User: This nanobody is designed against an HTH HARE-type domain-containing protein from the Terrabacteria group.

Target: MTVDDWVLEAVQLAGANGATVRDVQRRIDERHYEELAIDTIEASLATLLISERVTEQDGRWTFVRKTTKEDALKRLFGDA

Starting design: EVQLVESGGGVVQPGGSLRLSCAASGFTVSRKSMYWYRQAAGIERELIASITPSGIIGYVDSVKGRFTISRDNSENTMYLQMNSLRAEDTGLYYCAANNPSRPRLGGYYVLYWGQGTLVTVSS

Co-folded model of the target and the binder:
Amino acid sequence: MTVDDWVLEAVQLAGANGATVRDVQRRIDERHYEELAIDTIEASLATLLISERVTEQDGRWTFVRKTTKEDALKRLFGDA
Amino acid sequence: EVQLVESGGGVVQPGGSLRLSCAASGFTVSRKSMYWYRQAAGIERELIASITPSGIIGYVDSVKGRFTISRDNSENTMYLQMNSLRAEDTGLYYCAANNPSRPRLGGYYVLYWGQGTLVTVSS
């Protein structure tokens, strides 16, 4: 797994509330026994941001995916 | 109501420069992730640059080193400085803002879009 995979995992596990950069650092240390530098995590978040895998709101990072029309209909009308 | 208005597009020669503006209303540009997309004829809209509230910036490789995204919170405006323009940069340029809708617990997101500003790079 790459640093980007670990960072994405940490953001996904934070759920809807999101993760700060320090939350991401802590989660990676707990799960993979590696304390990544903040700058390394921020560089990874930039890569994930431009790939539309994550976004940031109010200092917290959340996992996102683009909704297709089919996905949106399934969630609204109970096909999920 | 959220509104995004792009401006600054035009016709330039290869090697030229343009600065695009995205004036925002209904939210503060420093509080949301914001994006520049472009769309050339016959292809789907592509993300080219992003900026977050904390100042984390991403660029796709095709524009890195030539384009610079920025924002001015006092003017509530995002910018894209485009230098060393090439013919393949021709297209409609859109700004977008992140407004993650969470109908329940999901991370689905909805972007608000502007109308676009046309950039034509022609010799």

How does it sit?

Model: The binder's CDR2 loop packs against target Glu42, Ala46, Leu49 and Trp61 and hydrogen-bonds to Glu56. Binder Ser33, Tyr35 and Asn98 hydrogen-bond to target Thr55, framework residues meet target Ile50 and Glu52, and CDR3 reaches the target loop around Val64. Numbering is sequential along each chain, not an antibody scheme. Every structure, gain, loss and neutral result here is computed rather than measured.

User: What happens with serine 33 to lysine plus tyrosine 109 to valine in the binder?

Model: The modelled interface deteriorates. Ser33 hydrogen-bonds to target Thr55 and the Glu56 backbone, while Tyr109 rests on target Val64. The variant has no reliable pose, and neither substitution can be blamed alone.

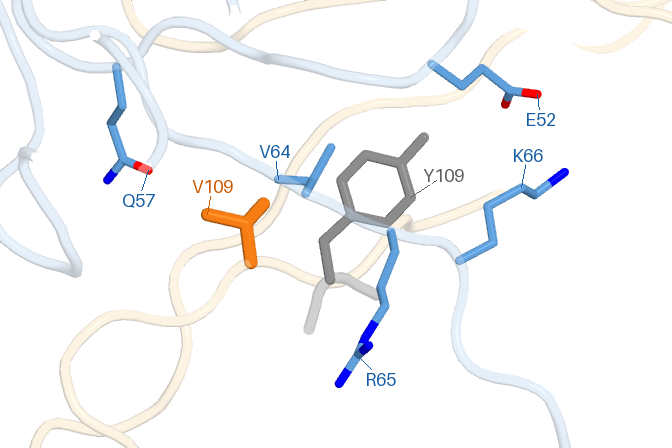
Tyrosine 109 to valine on the earlier pose, with the old side chain gray, the new one orange, and target residues including Val64 blue. These views use one predicted model apiece and draw its polar contacts as dashes; the text goes by what most predictions agree on, which may be fewer bonds.

User: And tyrosine 108 to glutamine?

Model: The modelled interface improves, making this the best design so far. Tyr108 hydrogen-bonds to target Arg65 and Arg75, whereas glutamine only packs against Arg75. Binder Arg31 also loses its salt bridge to target Asp58, so the contacts don't explain the gain.

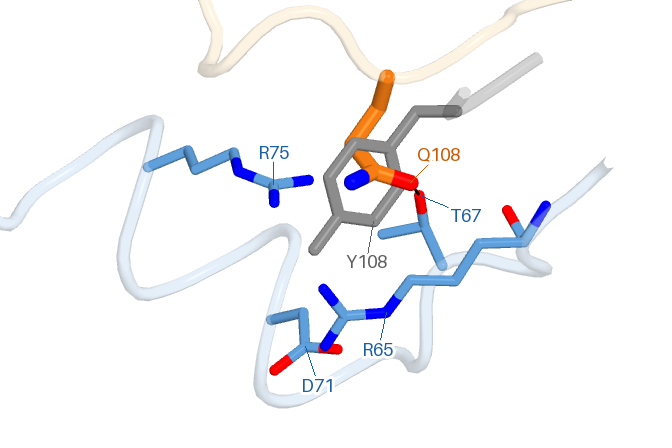
Tyrosine 108 to glutamine beside target Arg65 and Arg75.

User: What about tyrosine 109 to tryptophan?

Model: The modelled interface deteriorates sharply. In the best design so far, Tyr109 lies against target Thr55. Tryptophan leaves the pose uncertain, perhaps because its larger ring cannot fit beside that strand.

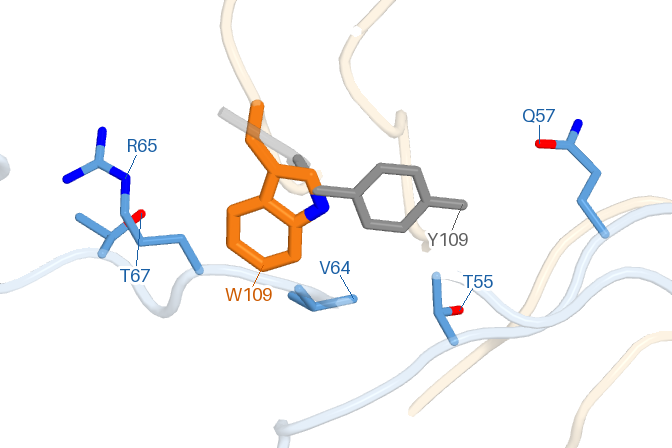
Tyrosine 109 to tryptophan near target Thr55 and Val64.

User: How does proline 53 to asparagine fare?

Model: It causes a large deterioration in the model. Pro53 sits against target Glu56, between binder residues that hydrogen-bond to that glutamate. The variant cannot be placed reliably; proline's rigid ring may hold those neighbours in position.

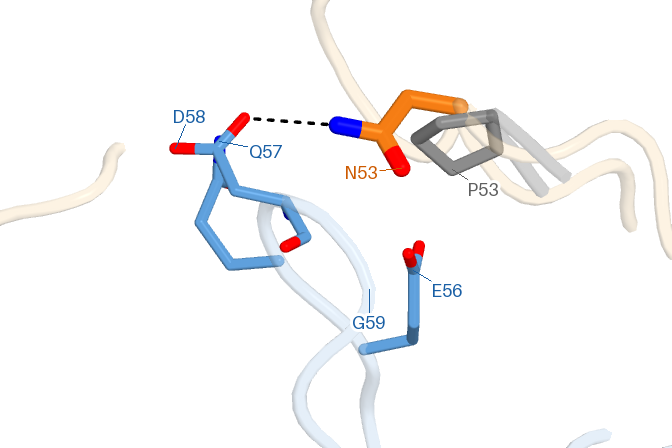
Proline 53 to asparagine beside target Glu56 and Gln57.

User: And glycine 58 to arginine?

Model: The modelled interface deteriorates greatly. Gly58 grazes Ala46 and Ile50 on the target helix. No dependable pose emerges with arginine, whose long, charged side chain probably suits this close, nonpolar surface poorly.

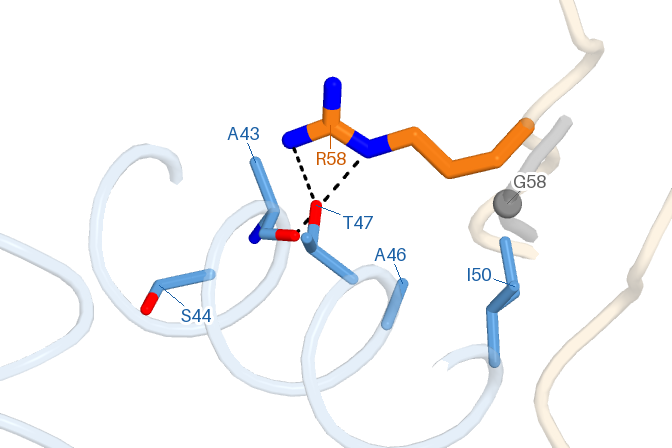
Glycine 58 to arginine near target Ala46 and Ile50.

User: What does tyrosine 35 to histidine do?

Model: It improves the modelled interface and is carried forward. Tyrosine's hydrogen bond to target Thr55 disappears, and histidine makes no stable contact. A smaller ring might ease crowding, though the contacts alone don't show why it helps.

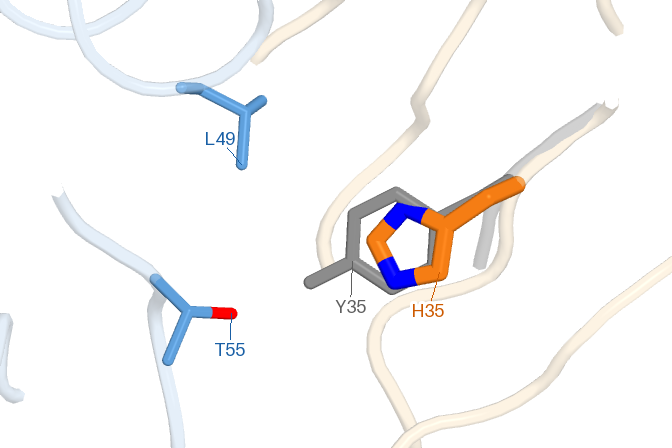
Tyrosine 35 to histidine with target Leu49 and Thr55.

User: How about glycine 106 to glutamine?

Model: The modelled interface is essentially unchanged, so glycine stays. It brushes target Arg65, and glutamine only skims Arg65 and Ala16, with no hydrogen bond from its amide.

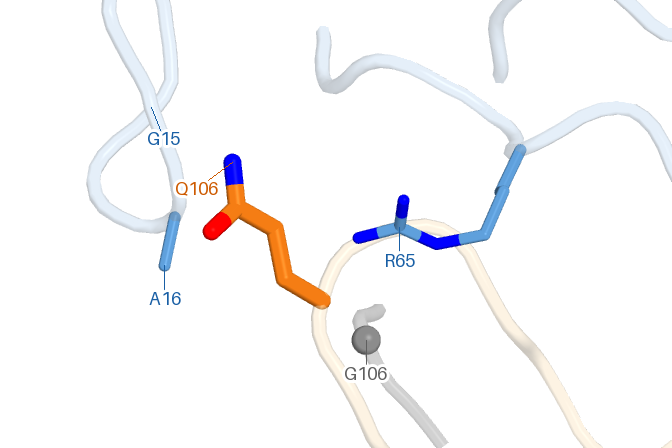
Glycine 106 to glutamine near target Ala16 and Arg65.

User: And leucine 105 to arginine with glutamine 108 to leucine?

Model: The prediction holds level, and neither is kept. Leu105 packs against target Asp71, but arginine finds no lasting partner despite its opposite charge. Position 108 trades a faint contact with target Arg65 for faint ones with Thr67, Asp71 and Arg75.

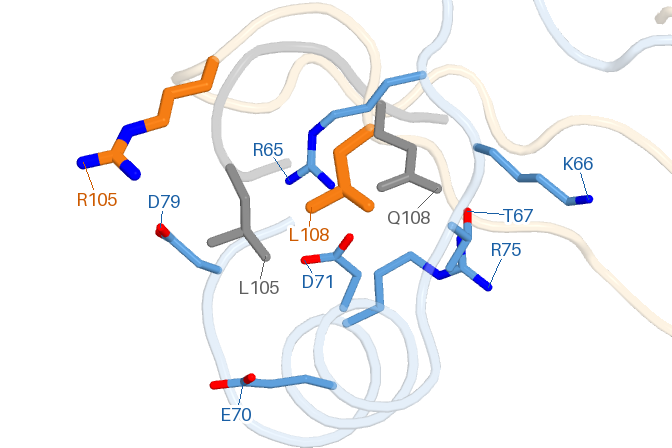
Leucine 105 to arginine and glutamine 108 to leucine near target Asp71 and Arg75.

User: What about isoleucine 56 to leucine with leucine 105 to histidine?

Model: With this pair, the modelled interface deteriorates. Leu56 keeps isoleucine's contacts with target Glu42, Ala46 and Trp61 and adds Leu45, while His105 loses the packing against target Asp71. Either substitution could be responsible, and touching more residues need not mean fitting better.

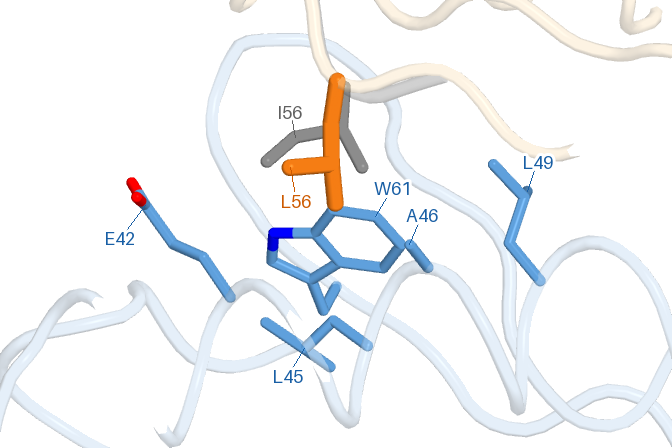
Isoleucine 56 to leucine among target Glu42, Leu45, Ala46 and Trp61.

User: And leucine 105 to isoleucine with glutamine 108 to tyrosine?

Model: There is no appreciable change in the model, so neither is adopted. Position 105 gives up target Asp71 for a light touch on Arg75, while position 108 goes from grazing target Arg65 to resting on Ala72.

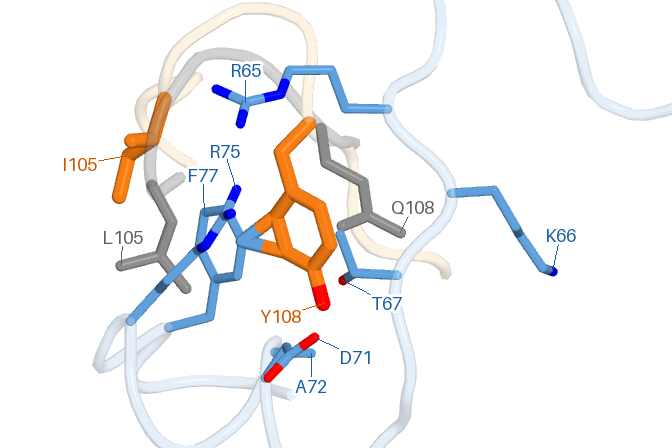
Leucine 105 to isoleucine and glutamine 108 to tyrosine near target Asp71, Ala72 and Arg75.

User: What comes of serine 33 to threonine plus glycine 58 to alanine?

Model: The modelled interface stays about the same, and the pair is set aside. Threonine preserves serine's hydrogen bond to the target Glu56 backbone. Alanine turns glancing contacts with target Ala46 and Ile50 into packing, suggesting room for a methyl group where arginine is too much.

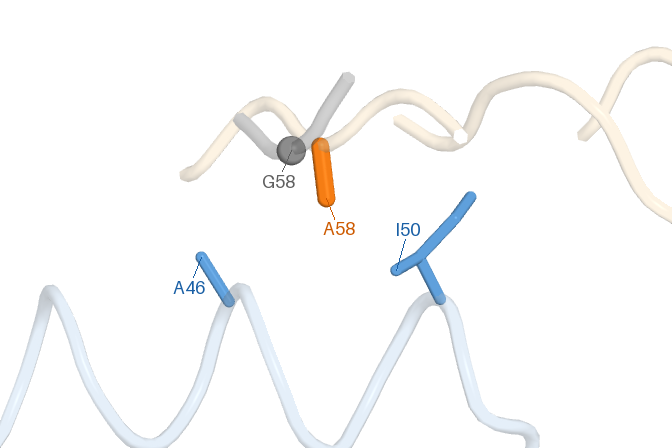
Glycine 58 to alanine beside target Ala46 and Ile50.

User: And serine 33 to tyrosine with isoleucine 57 to leucine?

Model: The modelled interface deteriorates severely. Ser33 bonds to the target Glu56 backbone and Ile57 just reaches target Ala46, but the variant has no trustworthy pose. Crowding at position 33 would fit the lysine and threonine variants too, although none isolates it.

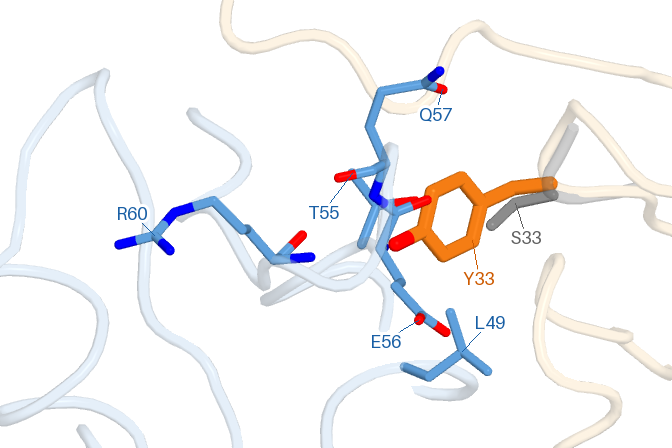
Serine 33 to tyrosine, overlaid on the earlier pose, near target Thr55 and Glu56.

User: How about glutamine 108 to leucine with tyrosine 112 to isoleucine?

Model: The predicted effect is neutral, and neither is retained. Leu108 packs against target Val64 and Arg75, where glutamine only brushes Arg65, and position 112 has no persistent contact either way. Binder Arg45 and Trp113 gain contacts with target Leu76 and Arg75, respectively, without evident benefit.

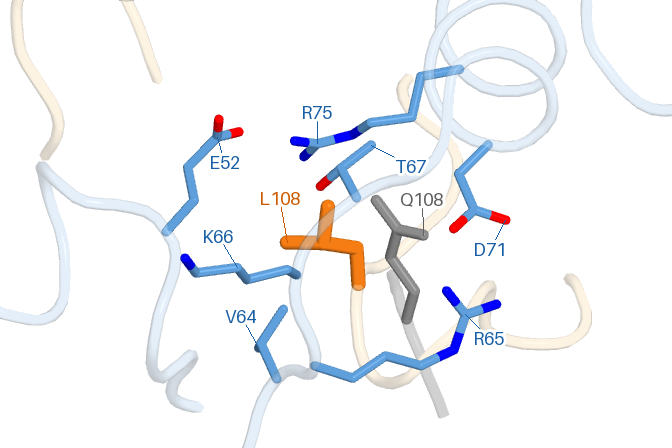
Glutamine 108 to leucine near target Val64 and Arg75.

User: And glutamine 108 to tyrosine alone?

Model: The modelled interface holds steady, so glutamine stays. Tyrosine lies more fully against target Arg65. Since glutamine is favored over it earlier, the preference here seems to depend on the rest of the binder.

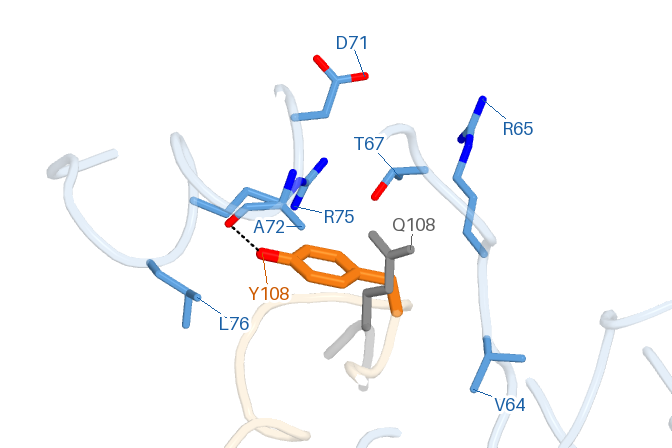
Glutamine 108 to tyrosine beside target Arg65 and Thr67.

User: What about serine 50 to tryptophan?

Model: A steep deterioration of the modelled interface follows. Ser50 sits against Leu49 on the target helix. Tryptophan yields no credible pose, probably because its bulk holds the surfaces apart.

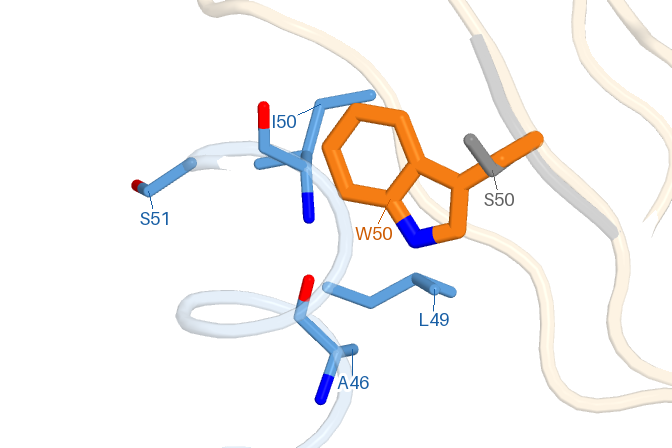
Serine 50 to tryptophan, overlaid on the earlier pose, near target Leu49 and Ile50.

User: And asparagine 98 to aspartate with arginine 104 to glycine?

Model: The modelled interface improves, and both are carried forward. Asp98 keeps the hydrogen bond to target Thr55, and Gly104 grazes target Ala16, whereas arginine has no steady partner. The pose shifts, and binder Ser33 regains its bond to target Thr55. A charged acceptor or a more flexible loop might help, but their effects cannot be separated.

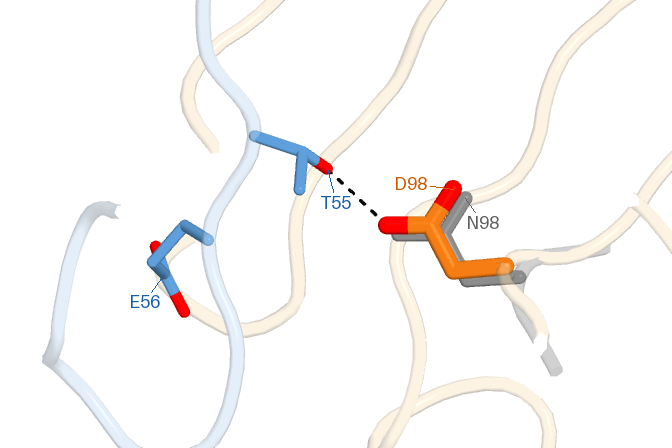
Asparagine 98 to aspartate beside target Thr55 and Glu56.

User: What happens with serine 33 to threonine plus glutamine 108 to tyrosine?

Model: Together they improve the modelled interface, and both are kept. Thr33 holds the target Glu56 backbone but loses the bond to Thr55, and Tyr108 gives up glutamine's packing against target Arg75 without a stable replacement. The pose shifts, and these contacts leave the gain unexplained.

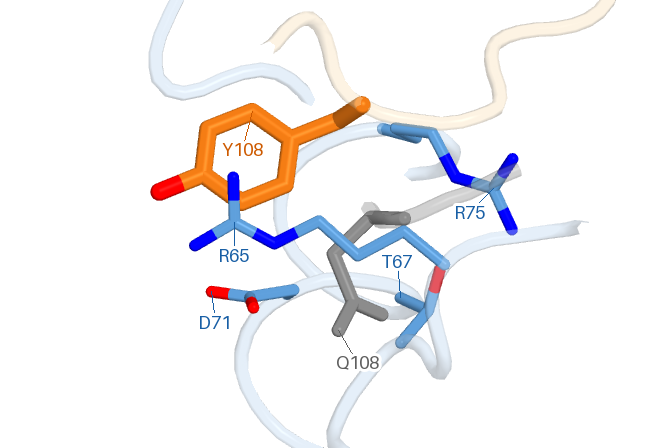
Glutamine 108 to tyrosine with target Arg65, Asp71 and Arg75.

User: Which design is best overall?

Model: That last variant: EVQLVESGGGVVQPGGSLRLSCAASGFTVSRKTMHWYRQAAGIERELIASITPSGIIGYVDSVKGRFTISRDNSENTMYLQMNSLRAEDTGLYYCAADNPSRPGLGGYYVLYWGQGTLVTVSS

It differs from the start by Thr33, His35, Asp98 and Gly104. Its modelled interface is greatly improved and confidently predicted.

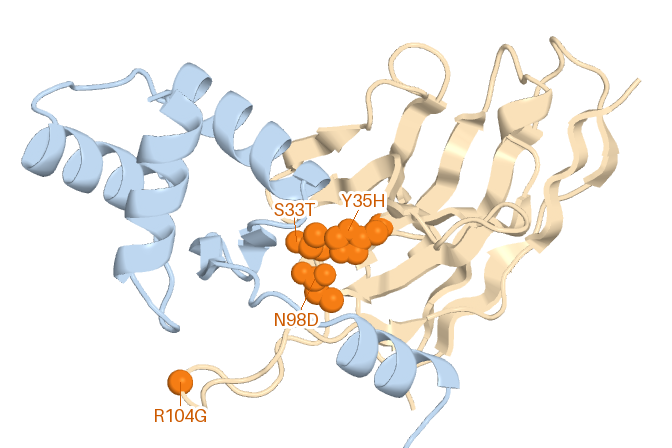
The final complex, with the target pale blue, the binder pale orange and side chains differing from the start as orange spheres.

User: What does this target want from a binder?

Model: The predictions favor compact polar side chains along the target strand: binder Asp98 bonds to Thr55, and binder Thr33, Thr52 and Ser54 bond to Glu56. The target helix takes mostly nonpolar packing, with binder Ile56 against its Ala46 and binder Leu47 and Val60 against its Ile50. Binder Tyr37 bonds to target Glu52, and the backbone of binder Gly106 bonds to target Arg65.

They also favor keeping the binder's Pro53 and Tyr109, with histidine over tyrosine at 35. Binder positions 105 and 108 appear more forgiving, and extra contacts at 108 bring no reliable gain. Avoid tryptophan at 109 and bulky side chains at 50, 58 and probably 33, where small residues seem to let the surfaces meet.